# Side-chain swaps in a minibinder against HisIE

The target was the histidine biosynthesis bifunctional protein HisIE.

Target sequence: MEKKVQIDFGKTDGLVAGIVQDATTGEILMLGFLNEVSYQKTLESGFVTFWSRSRQKLWMKGETSGNRLRVVTAATDCDNDALLFRVHVEGDGLVCHEGTVSCFTKPIMEVETAGVNDGK

Starting minibinder sequence: GNGQANEAGAEPSEEFKDMLGDFSKVFRNLRKEYPGLSDSEILSIFDQNYPEFVEDLLEAMEEERSFANLSPRLREALRLARMLKRLRAQ

Structure prediction before any mutation:
């Protein structure tokens, strides 16, 4: 993992958003927030570790339940102020506290694309 | 200043709901592992195995301003966490 990129923690109270994506399926699993300490912990451990704003502590996702998020790749955006982690989910693969694979389970809008993505 | 949204009164934080979800999952796994034990006994084993997590969970419970709109799964987890708090106080 390359360490030359400087993540910009200066825009949102020392935090950047971290998007978590299943490295195999491409599914977006969850979003959480990292500060400098939790970002460095993620790089060092190989497991996605967030910063708990309400508890002011490191929060390694899945550490207690066994559903840790093993990093396959990490990337930042063009402004270095958001993170994308492609991961393998350990354990039973259920990332969301509601017992689902992904936290993104409630549709708001769907635009019909002329029959199940027929490429039109 | 800090212009973060005020979320008082609606529902607990995402971090707390995640802690309850983890609590629920581990508790259910322990119940499967120890099918002859009562919930109280399983909670004691939970506390023995994950004392730092339990401390963090109980602290978070005291800090939350609202427990509104919890799913049935998380509401049951909260009930069990309250039972664990009582067992620790003995």
């Amino acid at each position: 993992m390359e360490k030359k990129v400087q993540i910009d923690f200066g825009k949102t109270d020392g935090l950047v958003a971290g998007i978590v994506q299943d490295a195999t399926t491409g599914e977006i699993l969850m979003l959480g927030f990292l500060n400098e300490v939790s970002y460095q912990k993620t790089l060092e451990s190989g497991f996605v570790t967030f910063w708990s704003r309400s508890r002011q502590k490191l929060w390694m996702k899945g550490e207690t339940s066994g559903n840790r998020l093993r990093v396959v790749t990490a990337a930042t955006d063009c402004d270095n102020d958001a993170l994308l982690f492609r991961v393998h989910v350990e354990g039973d693969g259920l990332v969301c506290h509601e017992g689902t694979v992904s936290c993104f389970t409630k549709p708001i809008m769907e635009v019909e694309t002329a029959g199940v993505n027929d490429g039109k | 200043g800090n212009g973060q949204a005020n979320e008082a009164g609606a529902e607990p934080s995402e971090e707390f709901k995640d802690m309850l979800g983890d609590f629920s999952k581990v508790f259910r796994n322990l119940r499967k592992e120890y099918p002859g034990l009562s919930d109280s006994e399983i909670l004691s084993i939970f506390d023995q195995n994950y004392p730092e997590f339990v401390e963090d969970l109980l602290e978070a419970m005291e800090e939350e301003r609202s427990f509104a709109n919890l799913s049935p799964r998380l509401r049951e987890a909260l009930r069990l966490a309250r039972m664990l708090k009582r067992l620790r106080a003995q």

All structures and outcomes reported here were computed predictions, not measurements, and real binding may differ.

1. Asp18Leu performed on a par with the starting design in silico. In binder helix 1, Asp18 had lain against target Trp59 and Lys61, forming a hydrogen bond to the first and a salt bridge to the second. Leucine gave up these polar links but still touched both residues and reached target His97, so nonpolar contact may have offset the loss. The starting sequence remained the working design.

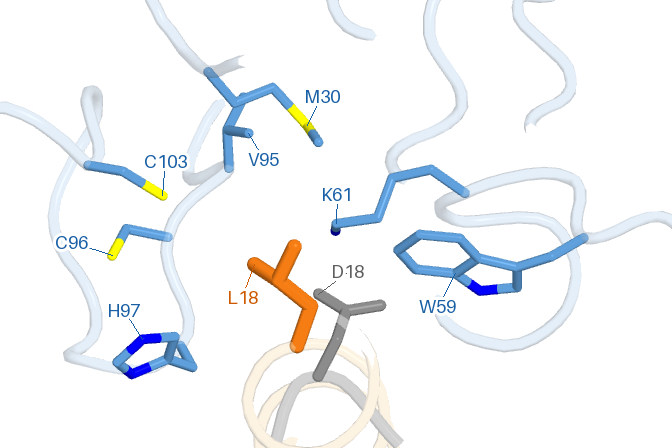
Asp18Leu is shown near target Trp59, Lys61 and His97, with the old side chain in gray, the new one in orange and target residues in blue. The close-ups each come from a single predicted structure, whose polar contacts are dashed; the text counts only contacts that most of the models share.

2. Ala60Ile made no appreciable difference in silico and was not kept. Either side chain at this helix 3 position rested against target Arg55. The bulkier isoleucine found no new partner, and binder Glu63 lost its salt bridge to that arginine.

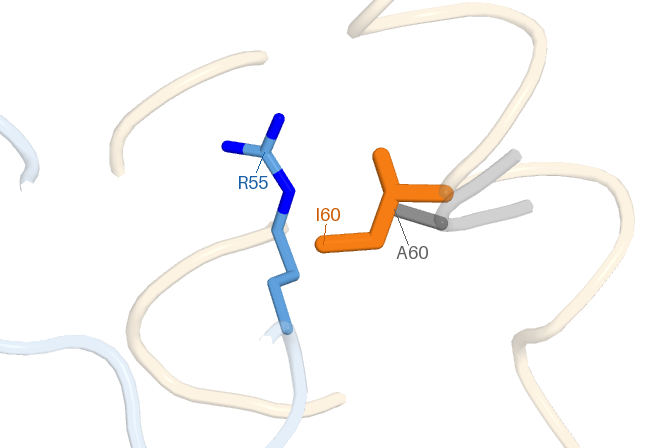
Ala60Ile is shown beside target Arg55.

3. With Asp22Glu, the binder outperformed the working design in silico. The aspartate in helix 1 had only leaned on target Ser65. Glutamate also met target Gly62 and hydrogen-bonded to the Ser65 side chain and the backbone of Thr64 and Ser65. Its extra methylene probably brought the carboxylate within reach of this loop. Binder Lys25 lost a hydrogen bond to target Asn67, but the swap was carried forward.

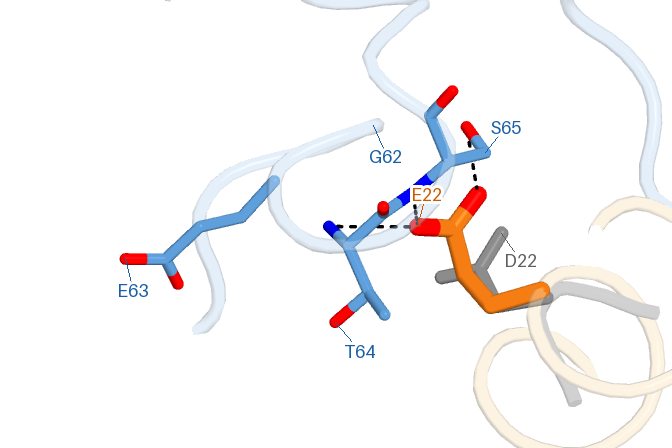
Asp22Glu is shown with target Gly62, Glu63, Thr64 and Ser65.

4. Ala60Tyr underperformed in silico and was dropped. Tyrosine preserved the contact with target Arg55 and added a hydrogen bond to target Ser54, but binder Glu15 lost its packing and salt bridge with Arg55. The large ring may have disturbed a charge pair worth more than the new bond.

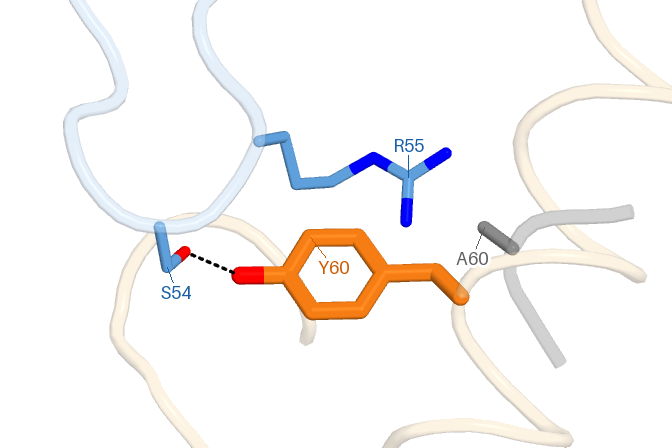
Ala60Tyr is shown with target Ser54 and Arg55.

5. The helix 3 swap Phe53Tyr underperformed the working design in silico, so phenylalanine stayed. Both rings lay against target Thr64, and the contacts did not explain the difference. One possibility was a cost for partly burying a hydroxyl that found no target partner.

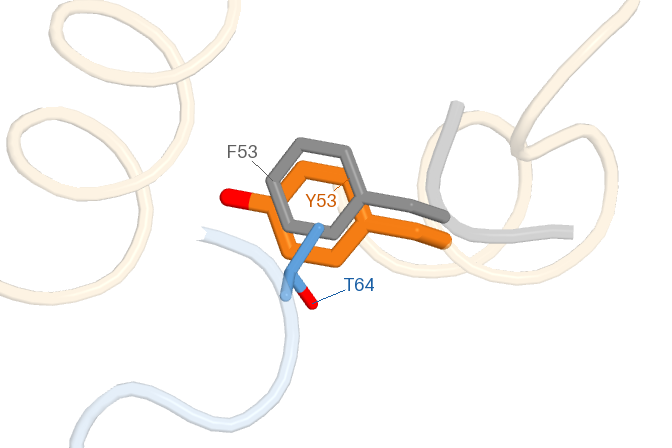
Phe53Tyr is shown next to target Thr64.

6. Glu15His outperformed the working design in silico and was adopted. Histidine kept this helix 1 position's hydrogen bond to target Ser52 and its packing with Ser52, Arg55 and Trp59, while exchanging the Arg55 salt bridge for contact with target Lys57. Binder Asp56 now paired with Arg55, and binder Ser13 hydrogen-bonded to target Ser54. The polar ring seemed to suit this patch, with another acid supplying the charge.

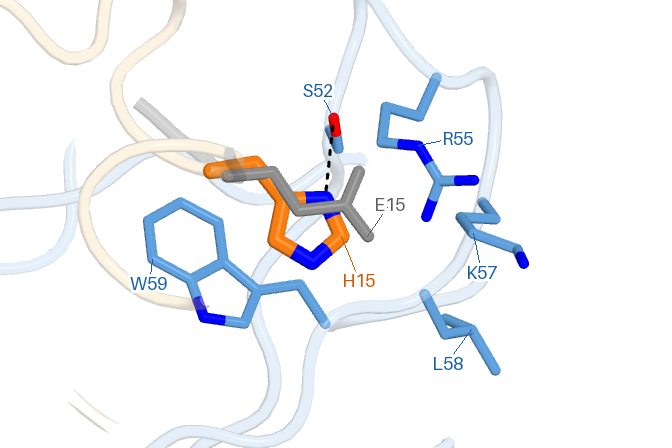
Glu15His is shown among target Ser52, Arg55, Lys57 and Trp59.

7. Glu7Ala left performance in silico essentially unchanged and was not retained. The glutamate, in a binder loop, had hydrogen-bonded to the backbone of target Arg53 and Ser54, whereas alanine made no lasting contact. Bonds from this presumably flexible segment appeared to contribute little.

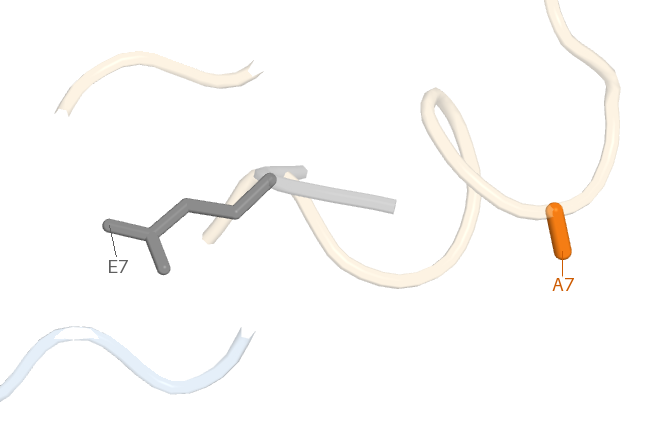
Glu7Ala is shown with the old binder superimposed on the new pose and no target residue near enough to draw.

8. In this round, Glu14Asp underperformed in silico and was set aside. Glu14, in helix 1, had rested on target Trp59, a contact that the shorter aspartate lost. Binder Met19 and Glu22 now touched Trp59, but binder His15 lost its bond to target Ser52, and binder Asp18 bonded to target His97 in place of Trp59. This rearrangement may have mattered more than the direct loss.

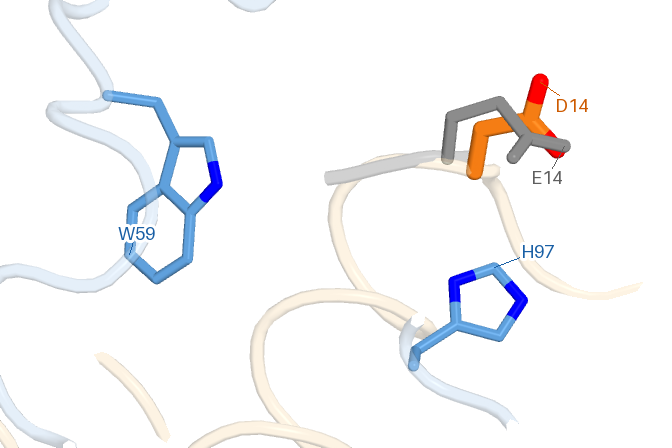
Glu14Asp is shown with target Trp59 and His97.

9. His15Leu underperformed in silico, leaving histidine in the working design. Leucine still touched target Ser52, Arg55 and Trp59, but it could not hydrogen-bond to Ser52 and no longer met Lys57. The bond from binder Ser13 to target Ser54 also disappeared. Hydrophobic bulk alone seemed insufficient for this partly polar site.

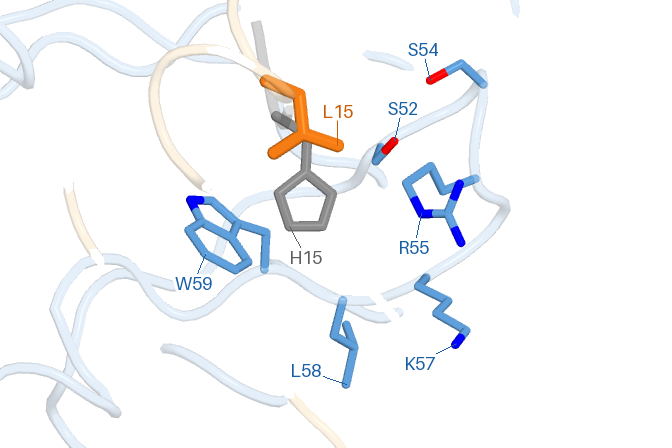
His15Leu is shown among target Ser52, Ser54, Arg55, Lys57 and Trp59.

10. Asp18Tyr underperformed by a wide margin in silico and was discarded. Tyrosine stayed against target Trp59 and Lys61 and bonded to the backbone of target Met60 and Gly62. However, the aspartate's hydrogen bond and salt bridge were gone, as were the bonds from binder Ser13 and His15 to target Ser54 and Ser52. Because leucine had been tolerated earlier, the ring's bulk was a likelier cause than the missing charge.

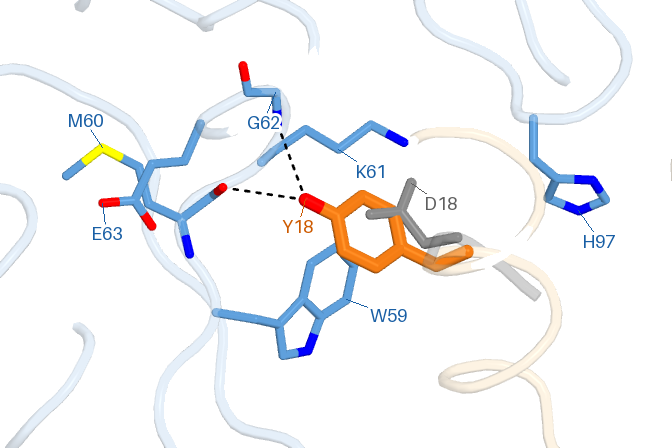
Asp18Tyr is shown with target Trp59, Met60, Lys61 and Gly62.

11. The Asn29Arg variant outperformed the working design in silico and took its place. Asparagine at this helix 1 position had made no stable contact with the target, while the longer arginine donated a hydrogen bond to the backbone of target Ser65. Binder Glu22 also settled against target Thr64, and binder Lys25 bonded to the backbone of target Cys96. The added reach plausibly steadied the helix along these loops.

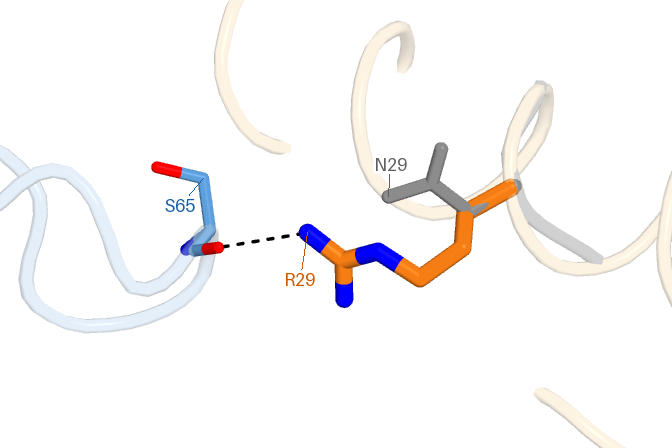
Asn29Arg is shown beside target Ser65.

12. Glu14Asp, repeated with Arg29 now in the binder, roughly matched the working design in silico and was not adopted. Here glutamate only grazed target Trp59 and His97, aspartate grazed Trp59, and the neighboring contacts held. The contrast with round 8 suggested that the cost of this swap depended on the surrounding interface.

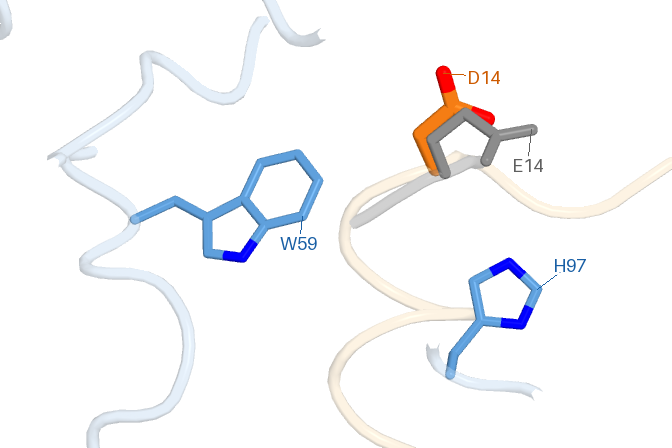
The repeated Glu14Asp swap is shown with target Trp59 and His97.

13. Asp18Gly severely underperformed in silico and was rejected. It removed the side chain that had engaged target Trp59 and Lys61, and the binder could no longer be placed reliably on the target, so no new contacts could be assigned. Glycine probably left a gap at the interface and may also have loosened helix 1.

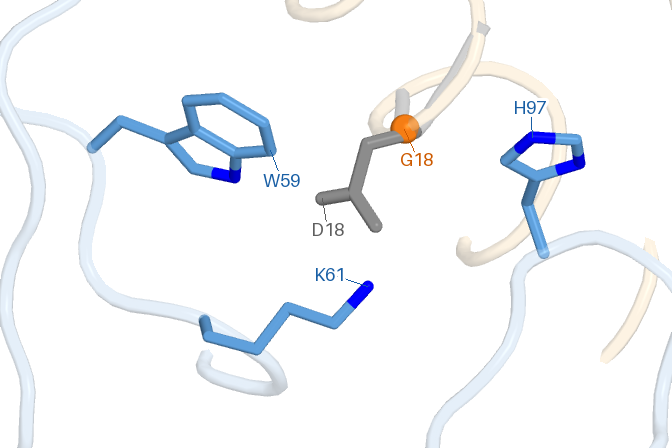
The Asp18Gly variant is overlaid on the earlier design's pose, with target Trp59, Lys61 and His97.

14. Arg82Gln was neutral in silico, and the working design stood. Neither residue at this helix 4 position made sustained contact with the target, which probably explained why removing the charge mattered little.

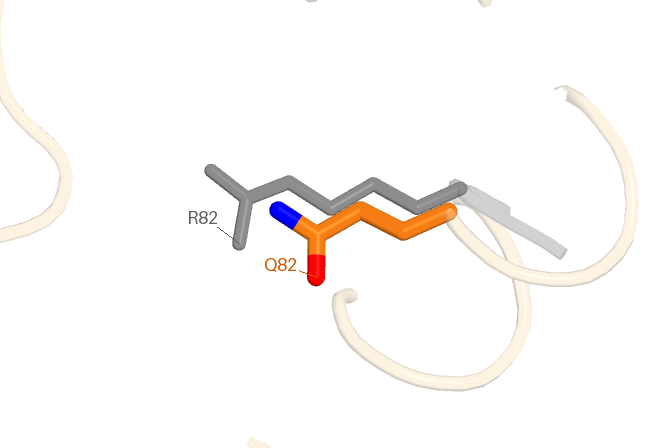
Arg82Gln is shown with no target residue close enough to draw.

15. Tyr50His came out about level with the working design in silico and was not taken up. From a binder loop, each ring rested against target Thr64, suggesting that the smaller aromatic side chain served this contact about as well.

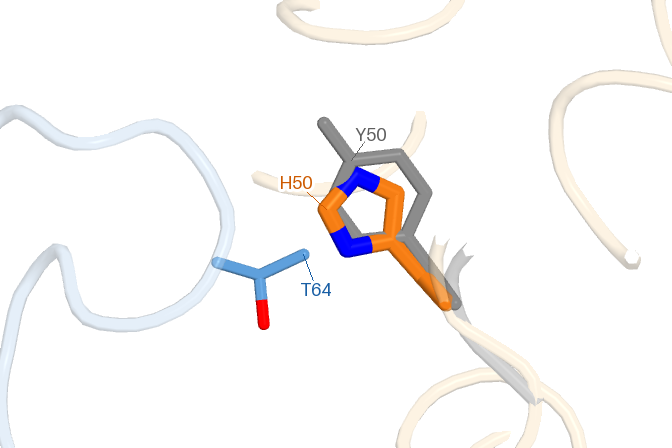
Tyr50His is shown next to target Thr64.

16. Carrying Glu14Ile, the binder underperformed in silico, and glutamate was kept. Isoleucine lacked even the glancing contacts with target Trp59 and His97. Elsewhere, binder Ser13, Asp56 and Arg73 lost their polar links to target Ser54, Arg55 and His97, respectively, although binder Leu74 gained contact with target Glu98. The branched side chain may have acted indirectly by shifting how the binder sat.

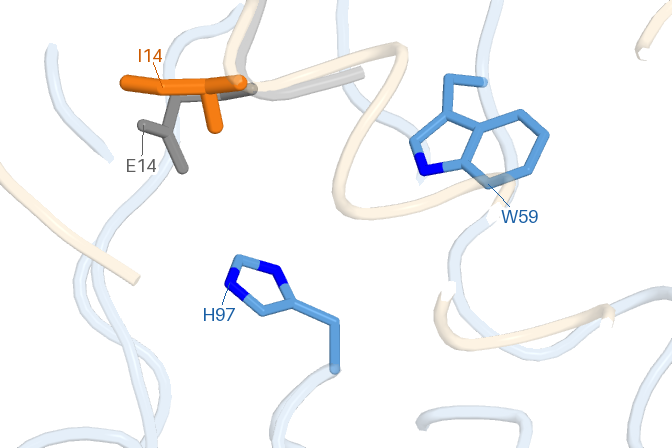
Glu14Ile is shown with target Trp59 and His97.

17. Lys17Thr neither outperformed nor underperformed the working design in silico and was left out. Threonine, in helix 1, sat against target His97, which lysine had only brushed. Binder Lys25 gained a bond to the backbone of target Val95, while binder Asp18 lost its packing with target Lys61. These small changes may have canceled out.

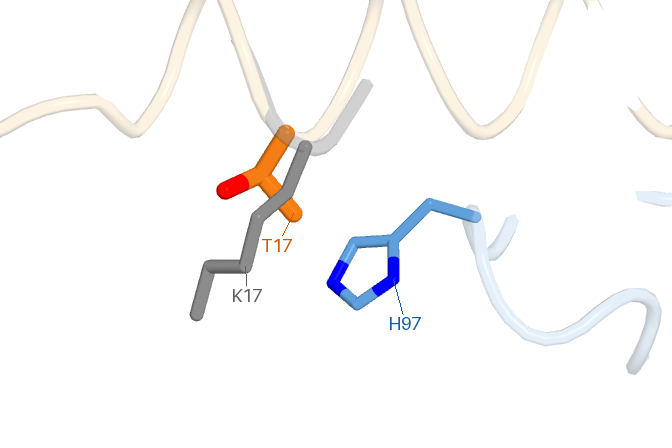
Lys17Thr is shown beside target His97.

18. Glu14Asn underperformed in silico and was not carried forward. Asparagine kept a faint contact with target His97 but none with Trp59. As in round 8, binder Met19 and Glu22 met Trp59 and binder His15 lost its bond to target Ser52. Binder Ser13 also let go of target Ser54, again pointing to an indirect cost.

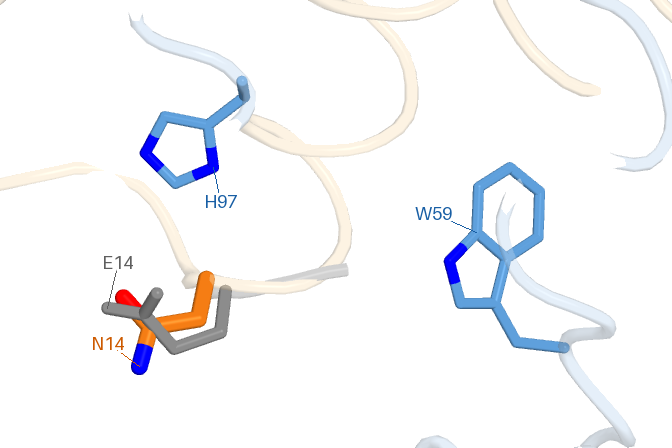
Glu14Asn is shown with target Trp59 and His97.

The best design overall was Glu15His+Asp22Glu+Asn29Arg, which far outperformed the starting design in silico and had a confidently predicted interface.

Final sequence: GNGQANEAGAEPSEHFKDMLGEFSKVFRRLRKEYPGLSDSEILSIFDQNYPEFVEDLLEAMEEERSFANLSPRLREALRLARMLKRLRAQ

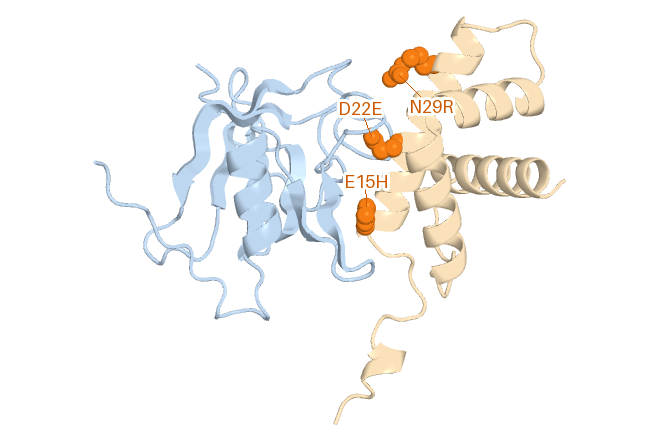
The final complex is shown with the target in pale blue, the binder in pale orange and the side chains of Glu15His+Asp22Glu+Asn29Arg as orange spheres.

Taken together, the predictions favored an interface carried by binder helix 1, with polar side chains long enough to reach their partners. Position 15 did best with histidine, which both packed around target Arg55, Lys57 and Trp59 and bonded to Ser52. Position 18 called for a medium-sized side chain against target Trp59 and Lys61, with aspartate retained and leucine tolerated in the starting design. Glutamate at 22 and arginine at 29 suited the backbone of the target loop around Thr64 and Ser65.

Beyond that helix, binder Tyr50 and Phe53 covered target Thr64, the binder acids Asp56, Glu59 and Glu63 paired with target Arg55, and binder Ser71, Arg73 and Leu74 met target His97 and Glu98, although neither of the last two groups was varied. The predictions disfavored glycine or tyrosine at binder position 18 most strongly, and also leucine at 15 and tyrosine at 53 or 60. Binder Glu14 was best left alone despite its light contact, since each unfavorable swap there came with a lost hydrogen bond to target Ser52 or Ser54.